Interviewer: The target is a phage tail assembly chaperone from Paracoccaceae, possibly a single domain of it: MLKIIKNPTFKTSVRVFVPVDNGQTEQTFTVEFRALTRSEAASFDAVSAEGADEFLRRIVVGWEGAVDSDGDAFEYSAANLDTLIDIPFVRQALTTAYFSATSGVKAAKRGN

The starting antibody Fv, numbered sequentially along each chain, is: VH: QVQLQQSGPELVRPGASVKMSCKASGYTFNVLLMHWVKQRPGQALEWIGMINPYNGGATLNQKFRGKATLNVDKSSNTAYMQLSSLTSEDSAVYYCARKYFGIYYWGQGTTLTVSS VL: DIQMTQSPASLSASVGETVTITCRASENIGNVLTWYQQKQGKSPQLLVYNADLLEEGVPSRFSGSGSGTQFSLKINSLQPEDFGGYFCQHQYRNTTTFGGGTKLEVK

Designer: All structures and binding effects here are a model's predictions, presumably reasonable guesses but not measurements.

Interviewer: Say what H:F101I+H:G102W does to the interaction.

Designer: It loosens it greatly in the prediction. In the parent, H:F101 in CDR-H3 rests against target residues K11, T30, E32 and G62 through E64, with a backbone hydrogen bond to E64. H:G102 only grazes the target's E64 and Y76. The candidate has no reliable pose, and either substitution could be responsible.

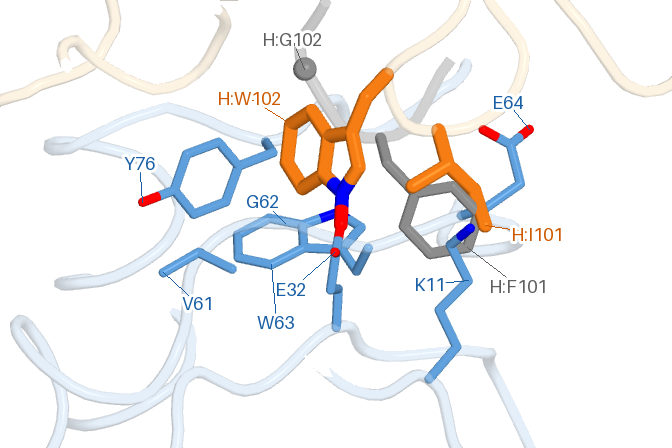
H:F101I+H:G102W near K11, W63, E64 and Y76, with old side chains gray, new ones orange and target residues blue. Dashes in these pictures mark polar contacts in a single prediction; some don't hold up in repeat predictions, and the text doesn't count them.

Interviewer: Is H:F101V alone a weaker or stronger partner?

Designer: Much weaker, the model suggests, and again it cannot be placed confidently. Valine probably cannot cover the strand surface that the broad phenylalanine ring spans.

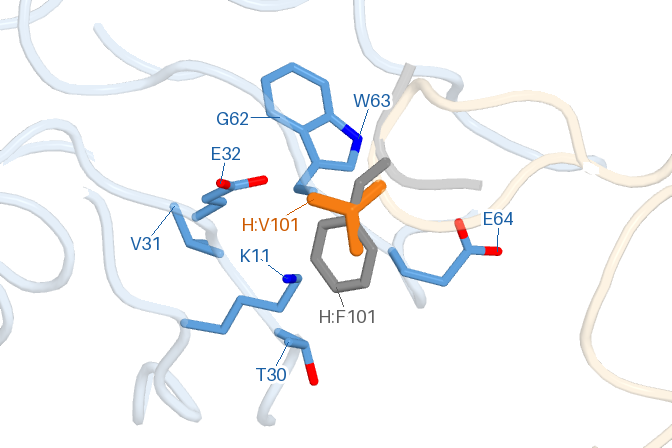
H:F101V beside target residues K11, T30, W63 and E64.

Interviewer: Is binding better after H:G102N+L:D52W, or not?

Designer: It's predicted to be far worse, with no dependable pose. Tryptophan cannot make the salt bridges from L:D52 in CDR-L2 to the target's R34 and R58, and asparagine may crowd the glycine's space. The two effects can't be separated.

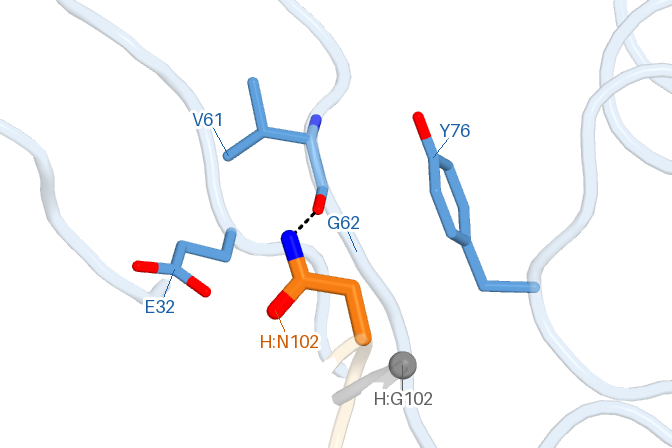
H:G102N near target residues E32, V61, G62 and Y76.

Interviewer: Is L:V32A+L:Y92A worse at binding than the parent?

Designer: No, it's predicted to be better, and becomes the parent. L:V32 in CDR-L1 lies against target Y76 through A78, and L:Y92 in CDR-L3 against A79. After trimming, L:A32 just brushes A78, while L:Q91 and L:A92 form backbone-to-backbone hydrogen bonds with A78 and A79. L:N94 also bonds to N80, and H:K99 to the Y76 backbone, though L:Q91 releases E75 and H:F101 leaves E32. Together, the smaller side chains seem to let the backbones approach.

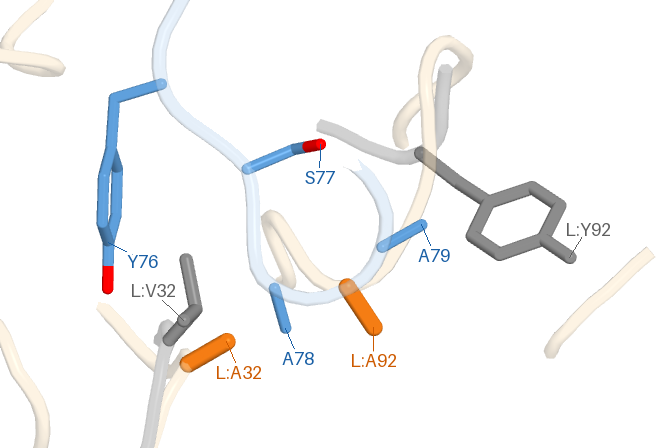
L:V32A+L:Y92A beside target residues Y76 through A79.

Interviewer: What does L:A92V do to the interaction?

Designer: It loosens it sharply in the model, leaving no trustworthy pose. Valine branches right beside the main chain, which may obstruct the backbone bond that alanine makes with A79.

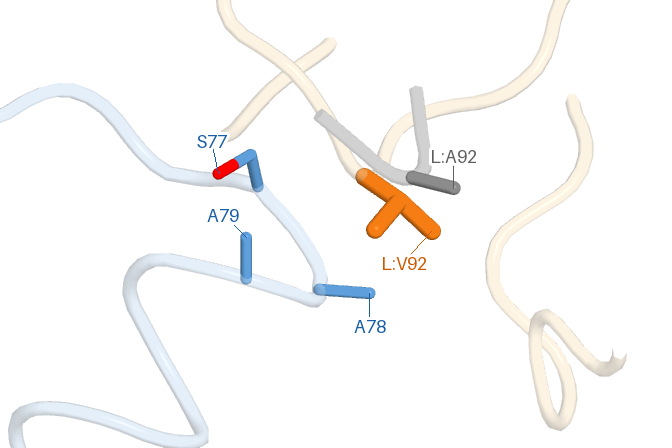
L:A92V laid onto the parent's pose, near target residues S77, A78 and A79.

Interviewer: Does L:G30Y make a weaker or stronger partner?

Designer: Stronger, by prediction, so it is carried forward. The CDR-L1 glycine has no consistent contact, whereas tyrosine settles against R57 on a target helix. An aromatic ring suits arginine's flat, charged end and long stem.

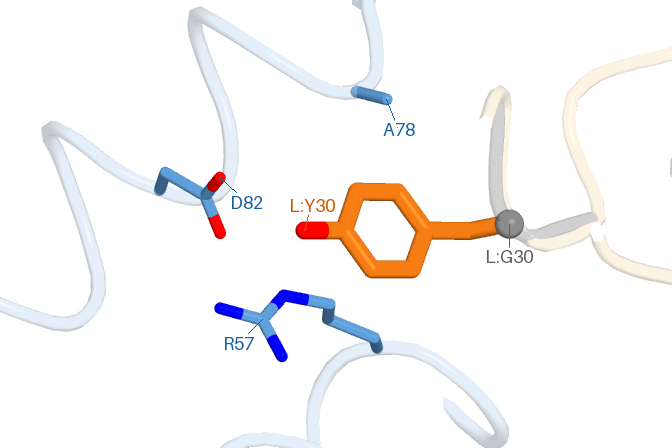
L:G30Y near target residues R57, A78 and D82.

Interviewer: Is binding better after H:L33R+H:K99F?

Designer: No, it's expected to be far worse. In CDR-H1, H:R33 trades leucine's packing on target A73 and E75 for a salt bridge with D72. H:F99 still touches E75 but lacks lysine's bond to the Y76 backbone. The H:H35 bond to E75 and the CDR-L3 backbone bonds to A78 and A79 also disappear. The new charge pair apparently cannot repay those losses.

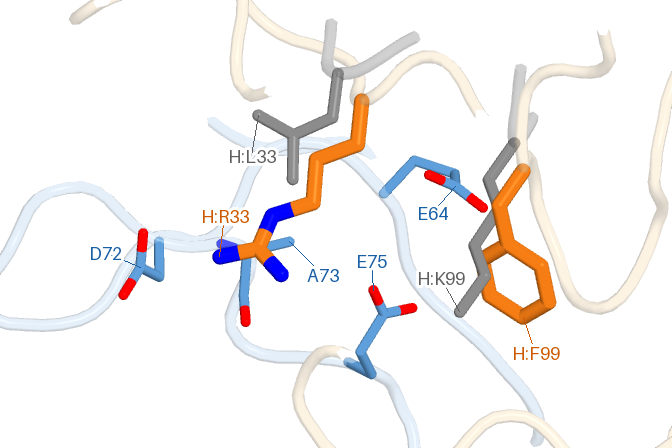
H:L33R+H:K99F near target residues D72, A73 and E75, with the parent laid onto the new pose.

Interviewer: Is L:A92T worse at binding than the parent?

Designer: Yes, worse in the prediction. Threonine only skims S77, the backbone bond to A79 goes, and L:N94 lets go of N80. Like valine, threonine branches early, so that shape may be the problem.

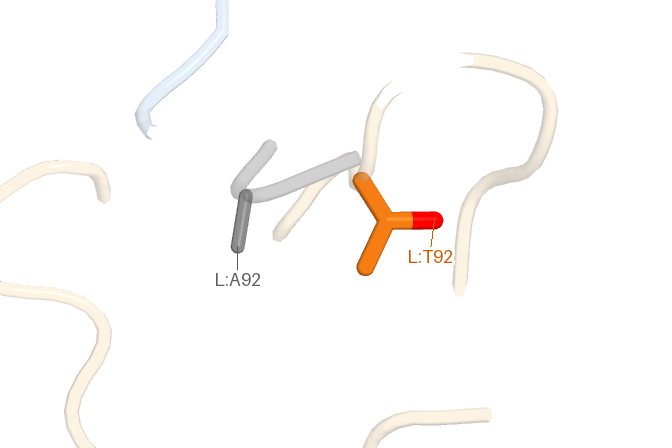
L:A92T, with the parent laid onto the new pose and no target residue close enough to draw.

Interviewer: Say what L:Y30R+L:L53Q does to the interaction.

Designer: The modelled interaction loosens greatly. L:R30 gains a salt bridge to D82 and a bond to the A78 backbone, but puts positive charge beside R57. In CDR-L2, L:L53 covers target N7, T9, R34 and V61, while glutamine keeps only R34, with a hydrogen bond. Nearby, L:Y49 loses its bond to E32 and L:N50 its bonds to R34. Repulsion and lost packing could both contribute.

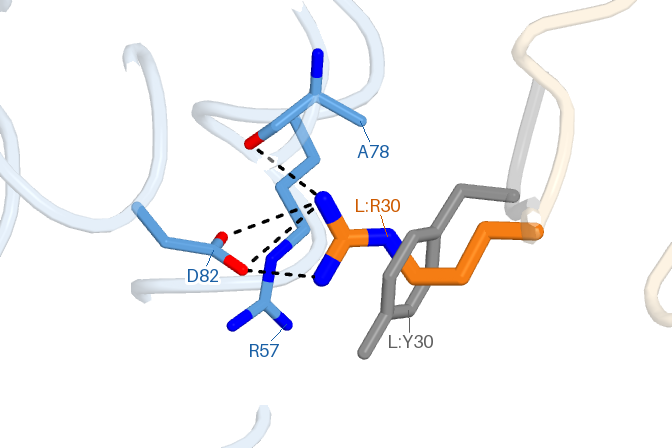
L:Y30R near target residues R57, A78 and D82.

Interviewer: Is H:F101H+L:A32M a weaker or stronger partner?

Designer: Far weaker, according to the model. Histidine keeps the packing on K11, T30, W63 and E64, but not the backbone bond to E64. Methionine reaches Y76 and A78, while L:N50 loses a bond to R34. The more polar ring may fit poorly, or the added bulk may shift the light chain.

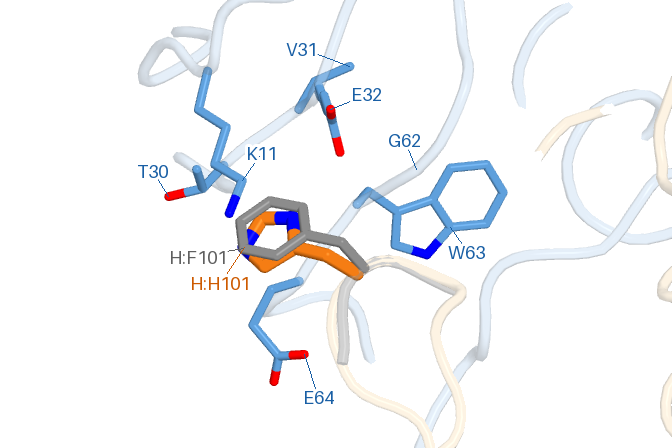
H:F101H among target residues K11, T30, W63 and E64.

Interviewer: Is binding better after H:N52S+L:Q91S, or not?

Designer: Better, the prediction says, and this is the new parent. Both serines preserve existing hydrogen bonds, H:S52 in CDR-H2 to D72 and L:S91 through its backbone to A78. H:Y54 now meets the target's G71, and H:F101 its V31. Shorter side chains may allow closer seating, though neither earns the credit alone.

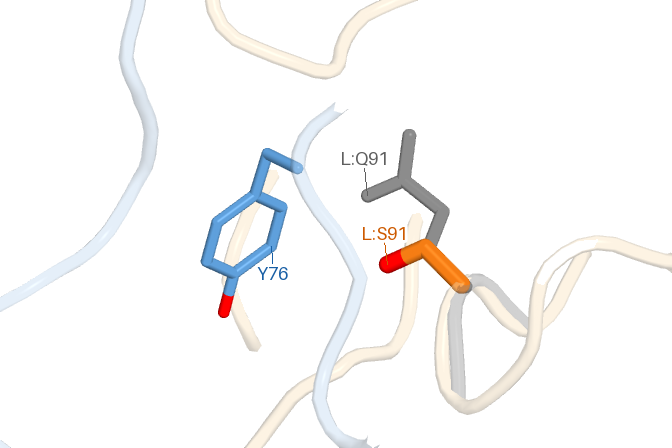
L:Q91S near target residue Y76.

Interviewer: Does H:L32N+L:Y49E bind worse than the parent?

Designer: Yes, predicted binding drops. In CDR-H1, asparagine turns a faint contact with E64 into a hydrogen bond. But the framework residue L:Y49 both packs against and bonds to the target's E32, whereas glutamate merely brushes V61, and the L:N50 bonds to R34 vanish. An acid plausibly sits badly near E32.

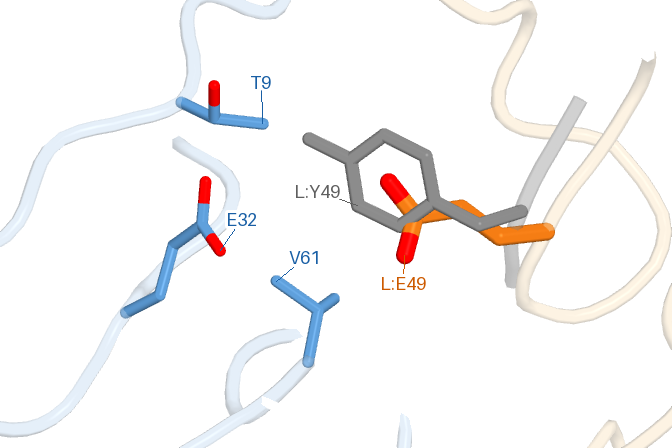
L:Y49E near target residues T9, E32 and V61.

Interviewer: What does L:Y30F+L:L53V do to the interaction?

Designer: It is predicted to loosen it considerably. Phenylalanine still lies against R57, but valine retains only T9 from leucine's patch. L:N50 loses a bond to R34, and H:F101 leaves V31 and E32. The contacts point toward the shortened L:53, although the missing tyrosine hydroxyl may matter too.

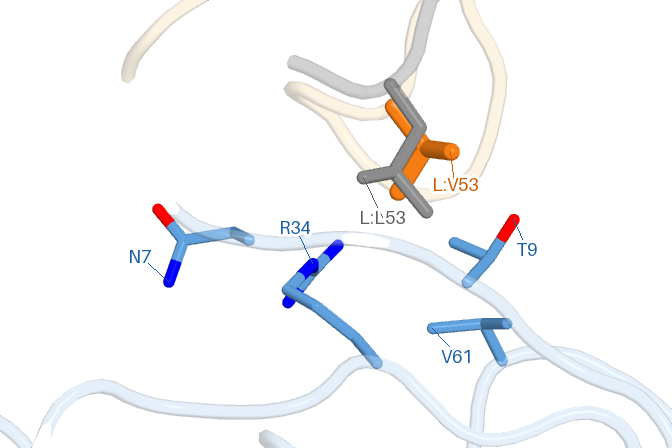
L:L53V near target residues N7, T9, R34 and V61.

Interviewer: Is L:N31Y a weaker or stronger partner?

Designer: Stronger in the model, and it is kept. The CDR-L1 asparagine hardly reaches R57 and R58, while tyrosine packs against both, apparently another good match of ring and arginine. H:F101 picks up G62, though L:D52 gives up a backbone bond to N7.

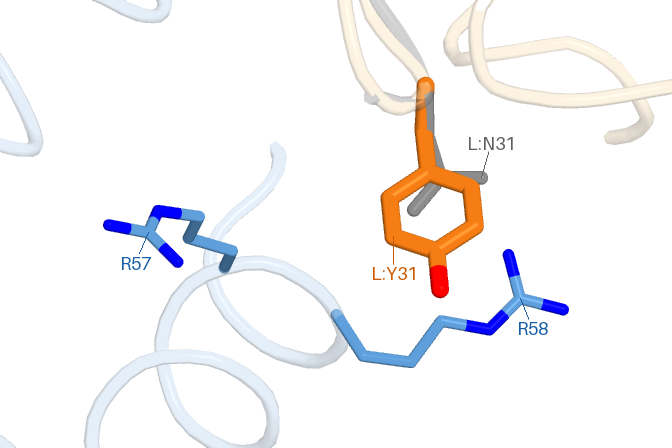
L:N31Y beside target residues R57 and R58.

Interviewer: Is binding better after L:S91Q+L:N94T?

Designer: Predicted binding is about unchanged, so the parent stays. Glutamine keeps the backbone bond to A78, but threonine loses the bond to N80, and H:F101 leaves G62. The N80 bond thus seems dispensable here.

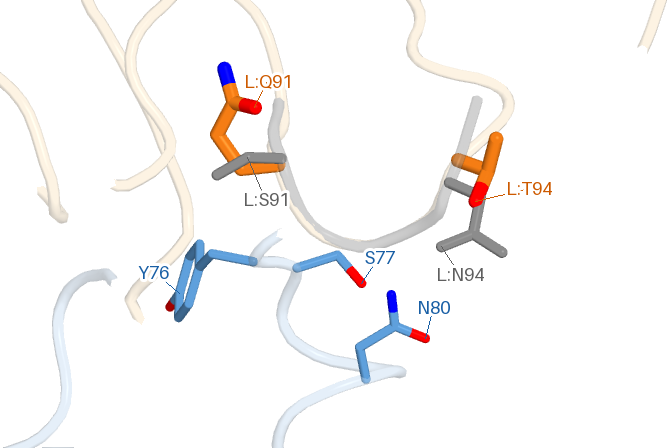
L:S91Q+L:N94T near target residues Y76, S77 and N80.

Interviewer: Which design is best overall?

Designer: The one carrying H:N52S+L:G30Y+L:N31Y+L:V32A+L:Q91S+L:Y92A, with a confident modelled interface and far better predicted binding than the start: VH: QVQLQQSGPELVRPGASVKMSCKASGYTFNVLLMHWVKQRPGQALEWIGMISPYNGGATLNQKFRGKATLNVDKSSNTAYMQLSSLTSEDSAVYYCARKYFGIYYWGQGTTLTVSS VL: DIQMTQSPASLSASVGETVTITCRASENIYYALTWYQQKQGKSPQLLVYNADLLEEGVPSRFSGSGSGTQFSLKINSLQPEDFGGYFCQHSARNTTTFGGGTKLEVK

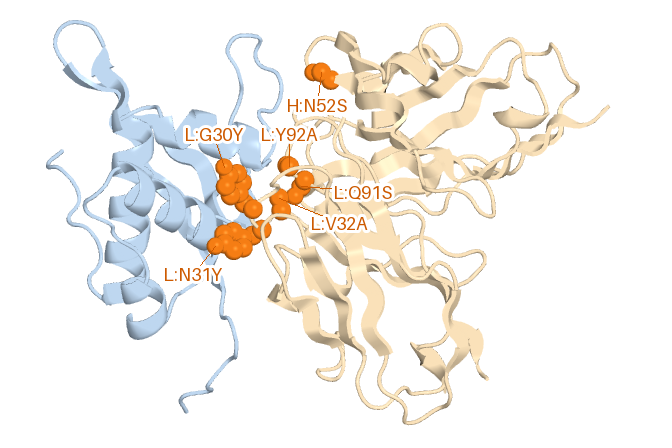
The final complex, target pale blue and binder pale orange, with side chains that differ from the start as orange spheres.

Interviewer: What does this target want from a binder?

Designer: The predictions favor phenylalanine at H:101 across the strands around W63, and tyrosines at L:30 and L:31 against R57 and R58. They favor small residues at L:32 and L:92, with CDR-L3 bonding backbone to backbone with A78 and A79. L:91 accepts serine or glutamine.

The best design also retains L:Y49 on E32, L:N50 bonded to R34, the acid L:D52 between R34 and R58, and hydrophobic L:L53 over T9 and V61. Along the target's acidic loop, small polar H:S52 and H:N55 bond to D72, while H:H35 and H:K99 hold E75 and Y76.

Avoid valine at H:101 and early branching at L:92. On evidence from paired substitutions only, be wary of enlarging H:G102, replacing L:L53, placing like charges near R57 or E32, or adding a polar contact at the cost of established ones.